The binder covers a mostly helical face of the ABM domain of sll1783, an uncharacterized Synechocystis protein, where a hydrophobic patch lies beside polar and charged side chains. The binder is an antibody Fv with a heavy chain (HC) and a light chain (LC). Every structure and binding outcome here is computed, and none is measured.

Target sequence: IVVAGNIKVKPDKKEEFIALSQTFIEPSRSEPGCISYSFYEDETEDNSFLFFEVWRNRAALDYHFQTPYFHEFVEKSPDLLAKPAEIKI

Starting binder: VH: EVQLVQSGAEVKKPGESLKISCKGSGYKFTDSWMGWVRQMPGKGLEWMGIIFVFLDYIRYSPSFQGQVTISADKSITTAYLQWSSLKASDTAMYYCARNGYLGSSEELHWGQGTLVTVSS VL: DIVMTQTPLSSPVTLGQPASISCRSSQSVVDYKGNTYLYWLQQRPGQPPRLLIYEGSKRYSGVPDRFSGSGAGTDFTLKISRVEAEDVGVYYCMQGVFMPPTFGGGTKVEIK

Predicted complex (target, then binder):
């Protein structure tokens, strides 16, 4: 299962967003169901980011969506984003 | 205090459409899994499906896939269960249920139930 | 998907005596960090279900201490140390690790 999360961040919130995102990259990668979990900044558009994730199966993804660090992102990210995240699964 | 308030009982005929609701309060509506549970007369509980509201991410139980539609309206903190064409076998009690995430202080909560009667 | 098997189906009990309900899952409901996604619910006659036990052994707020949960992995037990008249109803185990959740078949507790 591939997940692509396209993120646009408010200009004054970029560093806060990066710091938040870095707190859950390693926990996500440590999940047995995580094949890969990558966080990229778009070099051609300021404040634009991509989460690119690969999960073993649907059960692995369902588990990830229940983790405390994912829910912290859900709680905190809306105040940091310029628009709602565009997430494709 | 978490509260889930469901729409009232329904008496319908086979072939009619129906949409029942569950309004949540006392928690972050978008940061939860909400779902629907069927209880046929004299039978046990069955999960029909569940939605993670933040993502509109929906998972149906196999026997309910394609039989019902689960949705949510974030603006009024309300989840829905919908049939396009009711059958007599849809006569049951329907509960909504909400679960937080592991490691939170939030636990599983239930609505009061909506009785749906489909006359054959 | 994951199957939850409850025994017994019916548990008639003399008032004040213990009751014990078993739940077995076809796969582990404990994650790699040791978190347990196992719930026990009570449904009194004519009422919606209510949560008794979460994480396999933790009592929900307001649940009497005569209710206790134990177990690990795939095998879980709900015990009522001394059954009272208000404990009549159907008890369900439920797993929450695989989405959607699944219930056990239920155990009816009644007074002899």
């Amino acid at each position: 299962i591939v997940v692509a999360g396209n993120i646009k961040v408010k200009p004054d919130k970029k560093e806060e967003f990066i710091a938040l995102s870095q707190t859950f990259i390693e926990p996500s990668r440590s999940e047995p169901g995580c094949i890969s979990y990558s966080f990229y900044e778009d070099e051609t558009e300021d404040n634009s980011f991509l989460f690119f994730e690969v999960w073993r199966n649907r059960a692995a993804l369902d588990y990830h969506f229940q983790t405390p660090y994912f829910h912290e992102f859900v709680e905190k990210s809306p105040d940091l984003l310029a628009k709602p995240a565009e997430i494709k699964i | 205090e978490v509260q889930l308030v469901q729409s009232g009982a329904e008496v319908k005929k086979p072939g009619e459409s129906l949409k029942i609701s569950c309004k949540g309060s006392g928690y972050k509506f978008t940061d939860s899994w909400m779902g629907w549970v069927r209880q046929m007369p004299g039978k046990g509980l069955e999960w029909m499906g569940i939605i993670f509201v933040f993502l509109d991410y929906i998972r149906y139980s196999p026997s309910f896939q394609g039989q019902v539609t689960i949705s949510a309206d974030k603006s009024i903190t309300t989840a829905y269960l919908q049939w396009s064409s009711l059958k007599a076998s849809d006569t049951a009690m329907y509960y909504c249920a909400r679960n937080g995430y592991l490691g939170s202080s939030e636990e599983l909560h239930w609505g009061q139930g909506t009785l749906v009667t489909v006359s054959s | 998907d994951i199957v939850m098997t409850q025994t017994p189906l019916s548990s008639p009990v003399t008032l004040g005596q213990p009751a014990s309900i078993s739940c077995r899952s076809s796969q582990s409901v404990v994650d790699y960090k040791g978190n347990t996604y196992l719930y026990w619910l009570q449904q009194r006659p004519g009422q919606p279900p209510r949560l008794l036990i979460y994480e396999g052994s933790k009592r929900y707020s307001g649940v009497p201490d005569r209710f206790s949960g134990s177990g690990a992995g795939t095998d879980f037990t709900l015990k009522i140390s001394r059954v009272e008249a208000e404990d009549v109803g159907v008890y369900y185990c439920m797993q929450g690790v695989f989405m959607p959740p699944t219930f056990g078949g239920g155990t009816k507790v009644e007074i002899k």

Numbering runs sequentially along each chain, and residues without HC or LC belong to the target. Each round edits the best design so far, called the parent sequence.

What happens to binding with HC phenylalanine 52 to valine and HC tyrosine 101 to serine? The phenylalanine rests against Phe70, His71 and Val74, and the tyrosine against Pro68 and His71.

Predicted binding deteriorates sharply, so the parent sequence stays. The variant cannot be placed reliably on the target, leaving its contacts unknown. Removing both rings around His71 probably costs too much packing.

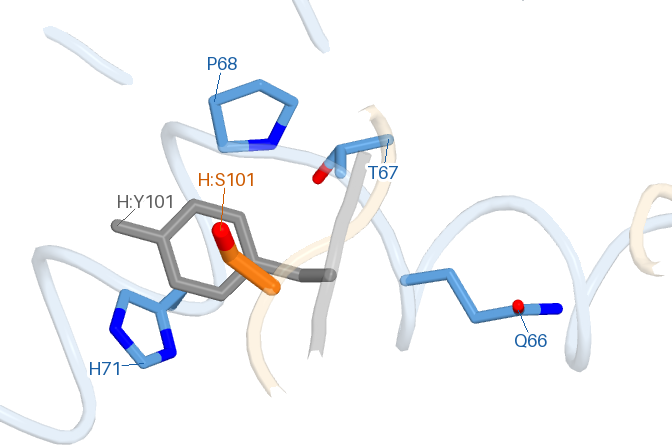
HC tyrosine 101 to serine near Pro68 and His71, with the old side chain gray, the new one orange and target residues blue. These views use one predicted model apiece and draw its polar contacts as dashes; the text counts only contacts that most of the models share.

Is it true that binding stays about equal with HC aspartate 31 to serine and HC leucine 102 to glycine? The aspartate, in CDR-H1, hydrogen-bonds to His71 and touches Val74; the leucine, in CDR-H3, grazes Gln66 and Pro68.

No; predicted binding is slightly better, and both edits carry forward. The serine hydrogen-bonds to Glu75 and, through its backbone, to His71, while the glycine brushes Gln66. A small neutral donor may suit the acidic Glu75, though either edit could be responsible.

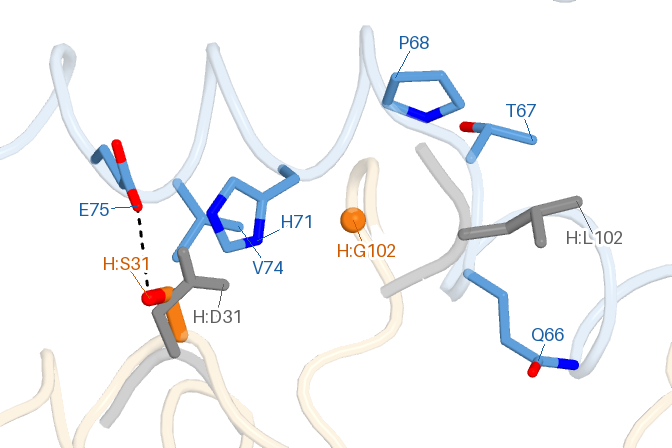
HC aspartate 31 to serine and HC leucine 102 to glycine, with Gln66, His71 and Glu75.

How would HC lysine 28 to tyrosine and HC leucine 55 to phenylalanine change engagement? The lysine lies against Glu75, and the leucine, in CDR-H2, meets the hydrophobic patch of Phe65, Phe70 and Ile87.

They weaken modelled engagement and are dropped. The tyrosine hydrogen-bonds to the Glu75 backbone and the phenylalanine keeps the patch contacts. Losses elsewhere, including the hydrogen bond from HC Tyr57 to Arg58, may contribute, as may removing a positive charge beside Glu75.

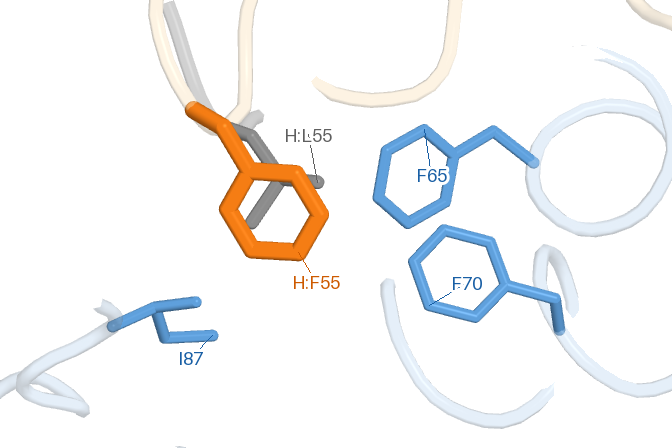
HC leucine 55 to phenylalanine, with Phe65, Phe70 and Ile87.

Might LC phenylalanine 98 to leucine and LC proline 101 to tyrosine give poorer binding? Both sit in CDR-L3, where the phenylalanine touches Ala59 and the proline makes no lasting contact.

No; binding is expected to improve, and both edits join the parent sequence. The leucine only skims Ala59, but the tyrosine hydrogen-bonds to Gln66. Its longer side chain plausibly spans a gap that proline cannot.

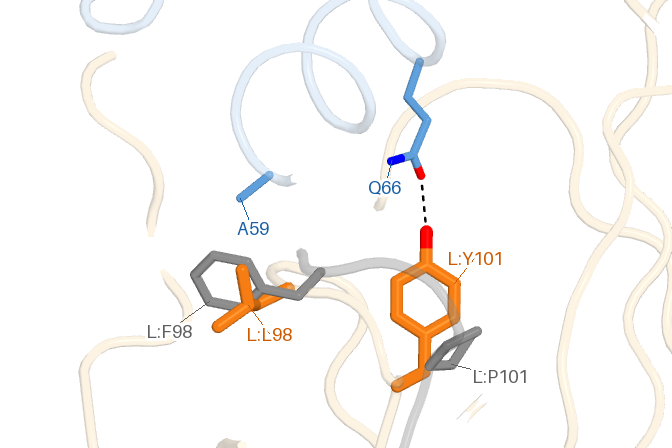
LC phenylalanine 98 to leucine and LC proline 101 to tyrosine, with Ala59 and Gln66.

Is binding gained or reduced with HC leucine 55 to glutamine and HC tyrosine 57 to glutamine? The leucine covers the hydrophobic patch; the tyrosine hydrogen-bonds to Arg58 and Asp62 and touches Phe65 and Ile89.

Greatly reduced, by prediction, and neither edit is kept. The glutamines retain some packing but lose Ile87 and those hydrogen bonds. Flexible polar amides are probably poor cover for this oily surface.

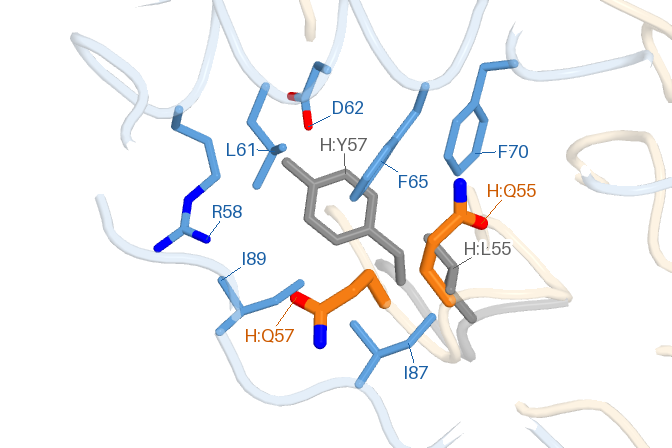
HC leucine 55 and HC tyrosine 57, each to glutamine, with Arg58, Asp62, Phe65 and Ile87.

Do HC leucine 55 to phenylalanine and LC glycine 96 to threonine make a weaker or stronger partner? The leucine sits on the patch, while the glycine has no consistent contact.

Apparently neither: predicted binding is similar, and the parent sequence stands. The phenylalanine meets the same residues and the threonine scarcely reaches Gln66, so little seems to be added.

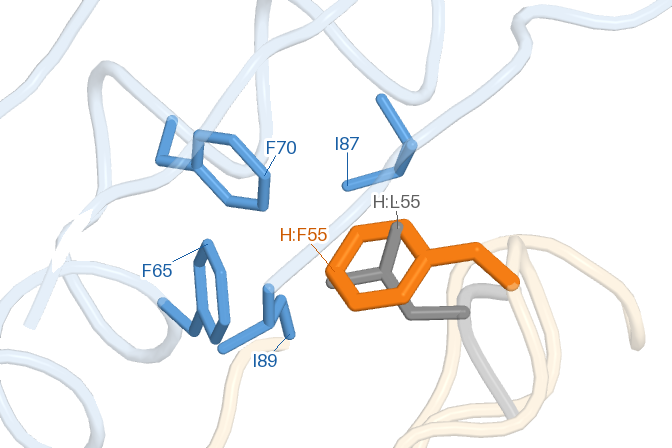
HC leucine 55 to phenylalanine beside Phe65, Phe70, Ile87 and Ile89.

What follows from HC serine 31 to asparagine and HC tryptophan 33 to phenylalanine? The serine backbone and the tryptophan both hydrogen-bond to His71, and the tryptophan also leans on Phe65 and Gln66.

Computed binding deteriorates, and the edits are discarded. The asparagine hydrogen-bonds to His71 and Glu75; the phenylalanine keeps the packing but loses the His71 bond. A smaller ring without a donor may cost more than the asparagine supplies.

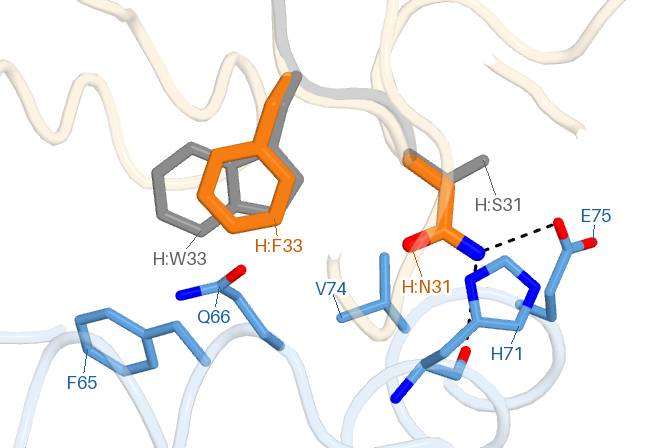
HC serine 31 to asparagine and HC tryptophan 33 to phenylalanine, with Phe65, Gln66, His71 and Glu75.

True or false: HC leucine 55 to tyrosine and LC tyrosine 32 to valine leave binding about equal? The leucine occupies the patch, and the CDR-L1 tyrosine spans Glu31, Pro32 and Tyr63.

False; predicted binding is far worse, so the parent sequence remains. HC Tyr55 keeps the patch contacts, but LC Val32 reaches only Pro32. Lost aromatic packing, a hydroxyl in hydrophobic surroundings, or both could explain the fall.

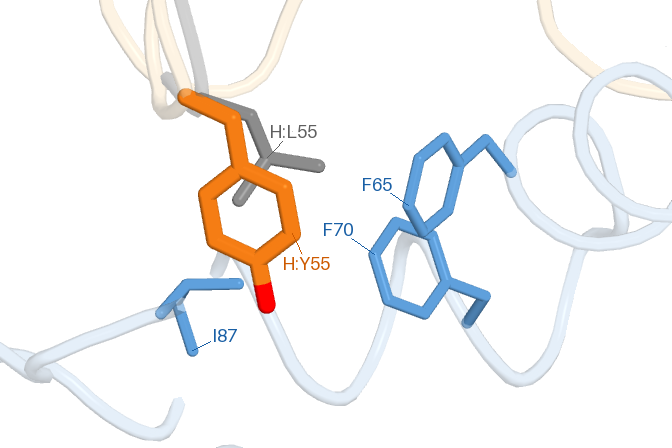
HC leucine 55 to tyrosine, with Phe65, Phe70 and Ile87.

How would engagement respond to HC serine 31 to alanine and LC tyrosine 101 to serine? The original serine hydrogen-bonds through its backbone to His71, and the tyrosine bonds to Gln66.

It weakens in the model, and both edits are set aside. The alanine preserves the backbone bond and touches Glu75, whereas LC Ser101 has no stable contact. Its shorter reach is the likelier cause.

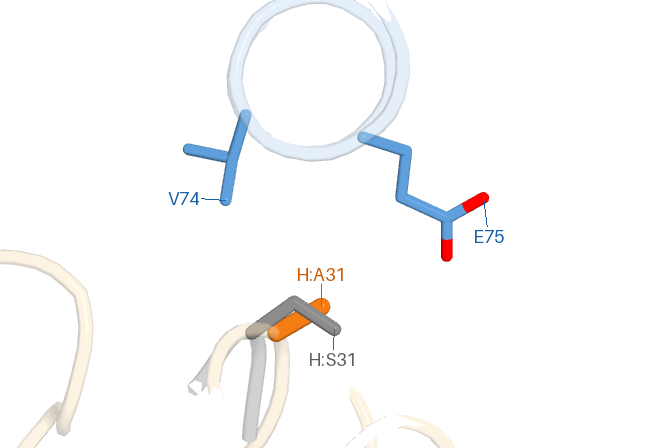
HC serine 31 to alanine, with Val74 and Glu75.

Might HC tryptophan 33 to tyrosine and LC tyrosine 32 to histidine make binding poorer? The tryptophan engages Phe65, Gln66 and His71; the LC tyrosine covers Glu31, Pro32 and Tyr63.

Yes, poorer binding is expected, and the parent sequence holds. HC Tyr33 retains only Gln66, and LC His32 loses Glu31. The smaller rings seem to cover their sites less fully.

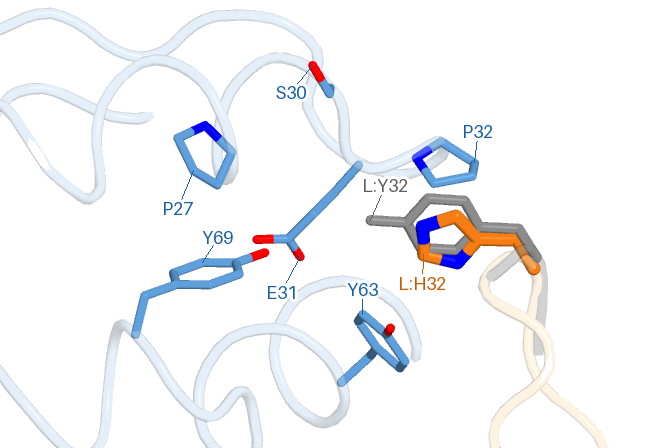
LC tyrosine 32 to histidine, with Glu31, Pro32 and Tyr63.

Do HC serine 31 to glutamate and HC glycine 102 to asparagine gain or reduce binding? The serine has its backbone bond to His71, and the glycine lightly touches Gln66.

Neither; predicted binding is about unchanged, and the edits are not kept. The glutamate trades the His71 bond for packing against Val74 and Glu75, while the asparagine settles against Gln66 with a hydrogen bond between backbones. Gains and losses may cancel.

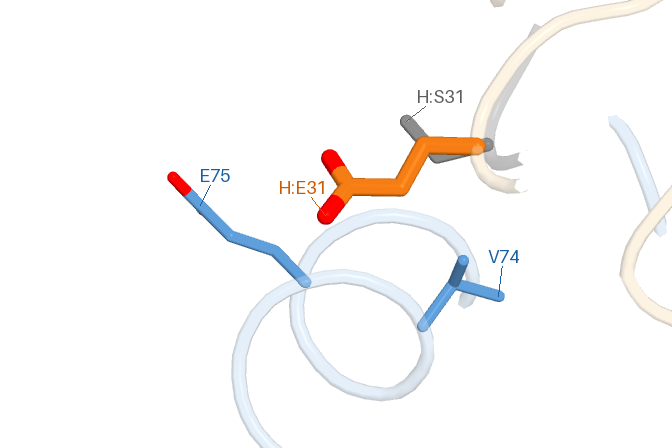
HC serine 31 to glutamate, with Val74 and Glu75.

Is the binder a weaker or stronger partner with LC methionine 99 to isoleucine and LC tyrosine 101 to histidine? The methionine touches Asp62, and the tyrosine hydrogen-bonds to Gln66.

Neither, the prediction suggests, so the parent sequence continues. The isoleucine still meets Asp62, and the histidine just grazes Gln66. A ring at LC position 101 may therefore matter more than the hydrogen bond itself.

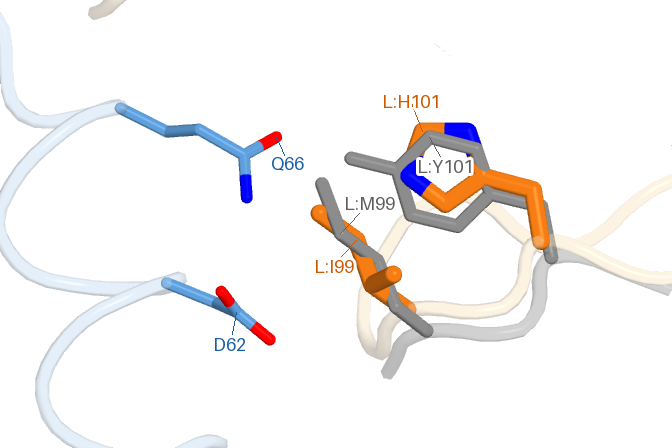
LC methionine 99 to isoleucine and LC tyrosine 101 to histidine, with Asp62 and Gln66.

What happens when the binder carries HC phenylalanine 52 to leucine and HC leucine 55 to phenylalanine? The former position contacts Phe70, His71 and Val74, and the latter Phe65, Phe70 and Ile87.

Predicted binding improves slightly, and both edits carry forward. HC Leu52 only brushes Phe65 and Phe70, HC Phe55 keeps the patch, and HC Phe54 now reaches Pro78. Since HC Phe55 brings no gain in its other pairings, the exchange of bulk may let the loop settle better.

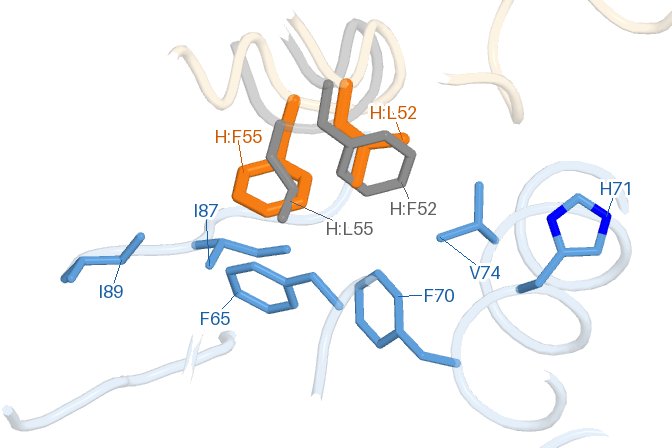
HC phenylalanine 52 to leucine and HC leucine 55 to phenylalanine, with Phe65, Phe70, Val74 and Ile87.

Is it true that HC arginine 59 to aspartate and HC glycine 100 to leucine leave binding level? The arginine forms a salt bridge with Asp62 but lies near the like-charged Arg58; the glycine backbone hydrogen-bonds to His71.

No; computed binding is much worse, and both edits are dropped. The aspartate pairs with Arg58 but now faces the like charge of Asp62. The leucine touches His71, while the backbone bonds to it from HC positions 31 and 100 vanish. Charge reversal, crowding at His71, or both may be to blame.

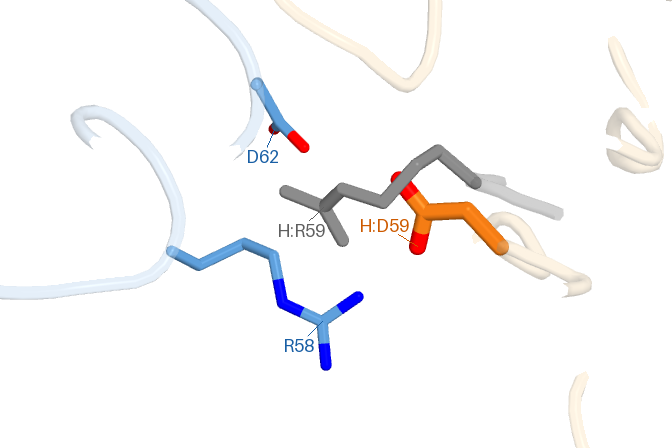
HC arginine 59 to aspartate, with Arg58 and Asp62.

How would HC serine 31 to methionine and HC glycine 102 to asparagine alter engagement? The serine bonds to His71 and touches Val74 and Glu75, and the glycine backbone now bonds to that of Gln66.

They weaken predicted engagement and are not kept. The asparagine preserves the Gln66 bond, and the methionine lies against His71, Val74 and Glu75, but backbone bonds to His71 are again lost. Because HC Asn102 also appears in a neutral round, methionine is the likelier cause, though the parent sequences differ.

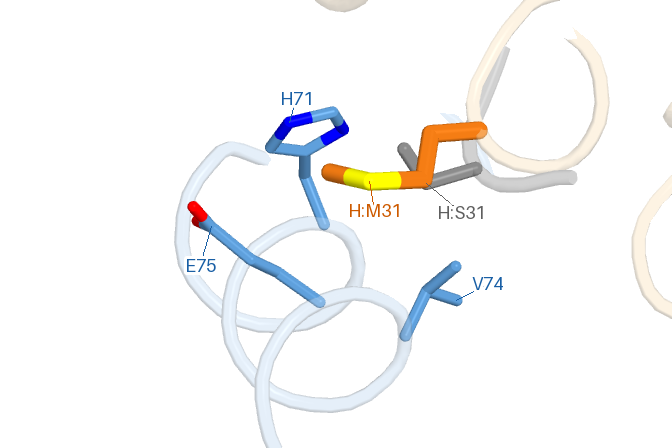
HC serine 31 to methionine, with His71, Val74 and Glu75.

The best design overall carries HC Ser31, HC Leu52, HC Phe55, HC Gly102, LC Leu98 and LC Tyr101. It is predicted to bind far better than the start, through a confidently modelled interface.

Final binder: VH: EVQLVQSGAEVKKPGESLKISCKGSGYKFTSSWMGWVRQMPGKGLEWMGIILVFFDYIRYSPSFQGQVTISADKSITTAYLQWSSLKASDTAMYYCARNGYGGSSEELHWGQGTLVTVSS VL: DIVMTQTPLSSPVTLGQPASISCRSSQSVVDYKGNTYLYWLQQRPGQPPRLLIYEGSKRYSGVPDRFSGSGAGTDFTLKISRVEAEDVGVYYCMQGVLMPYTFGGGTKVEIK

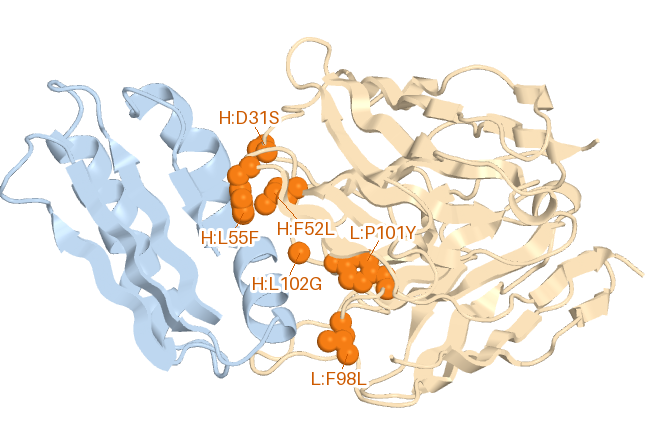
The final complex, with the target pale blue, the binder pale orange and side chains that differ from the start as orange spheres.

What does this target want from a binder? Since the edits come in pairs, conclusions about single positions are tentative. The predictions favor leucine or phenylalanine at HC position 55 over Phe65, Phe70 and Ile87, with HC Tyr57 and HC Arg59 engaging Asp62 alongside. They favor large aromatics around this center: HC Trp33 on Phe65 and Gln66, HC Tyr101 on Pro68 and His71, LC Tyr32 on Pro32 and Tyr63, and a ring at LC position 101 toward Gln66. Near His71, they favor small residues at HC positions 31 and 100 whose backbones can hydrogen-bond.

They disfavor shrinking those aromatics, putting polar groups on the hydrophobic patch, and reversing the charge beside Asp62 while crowding His71.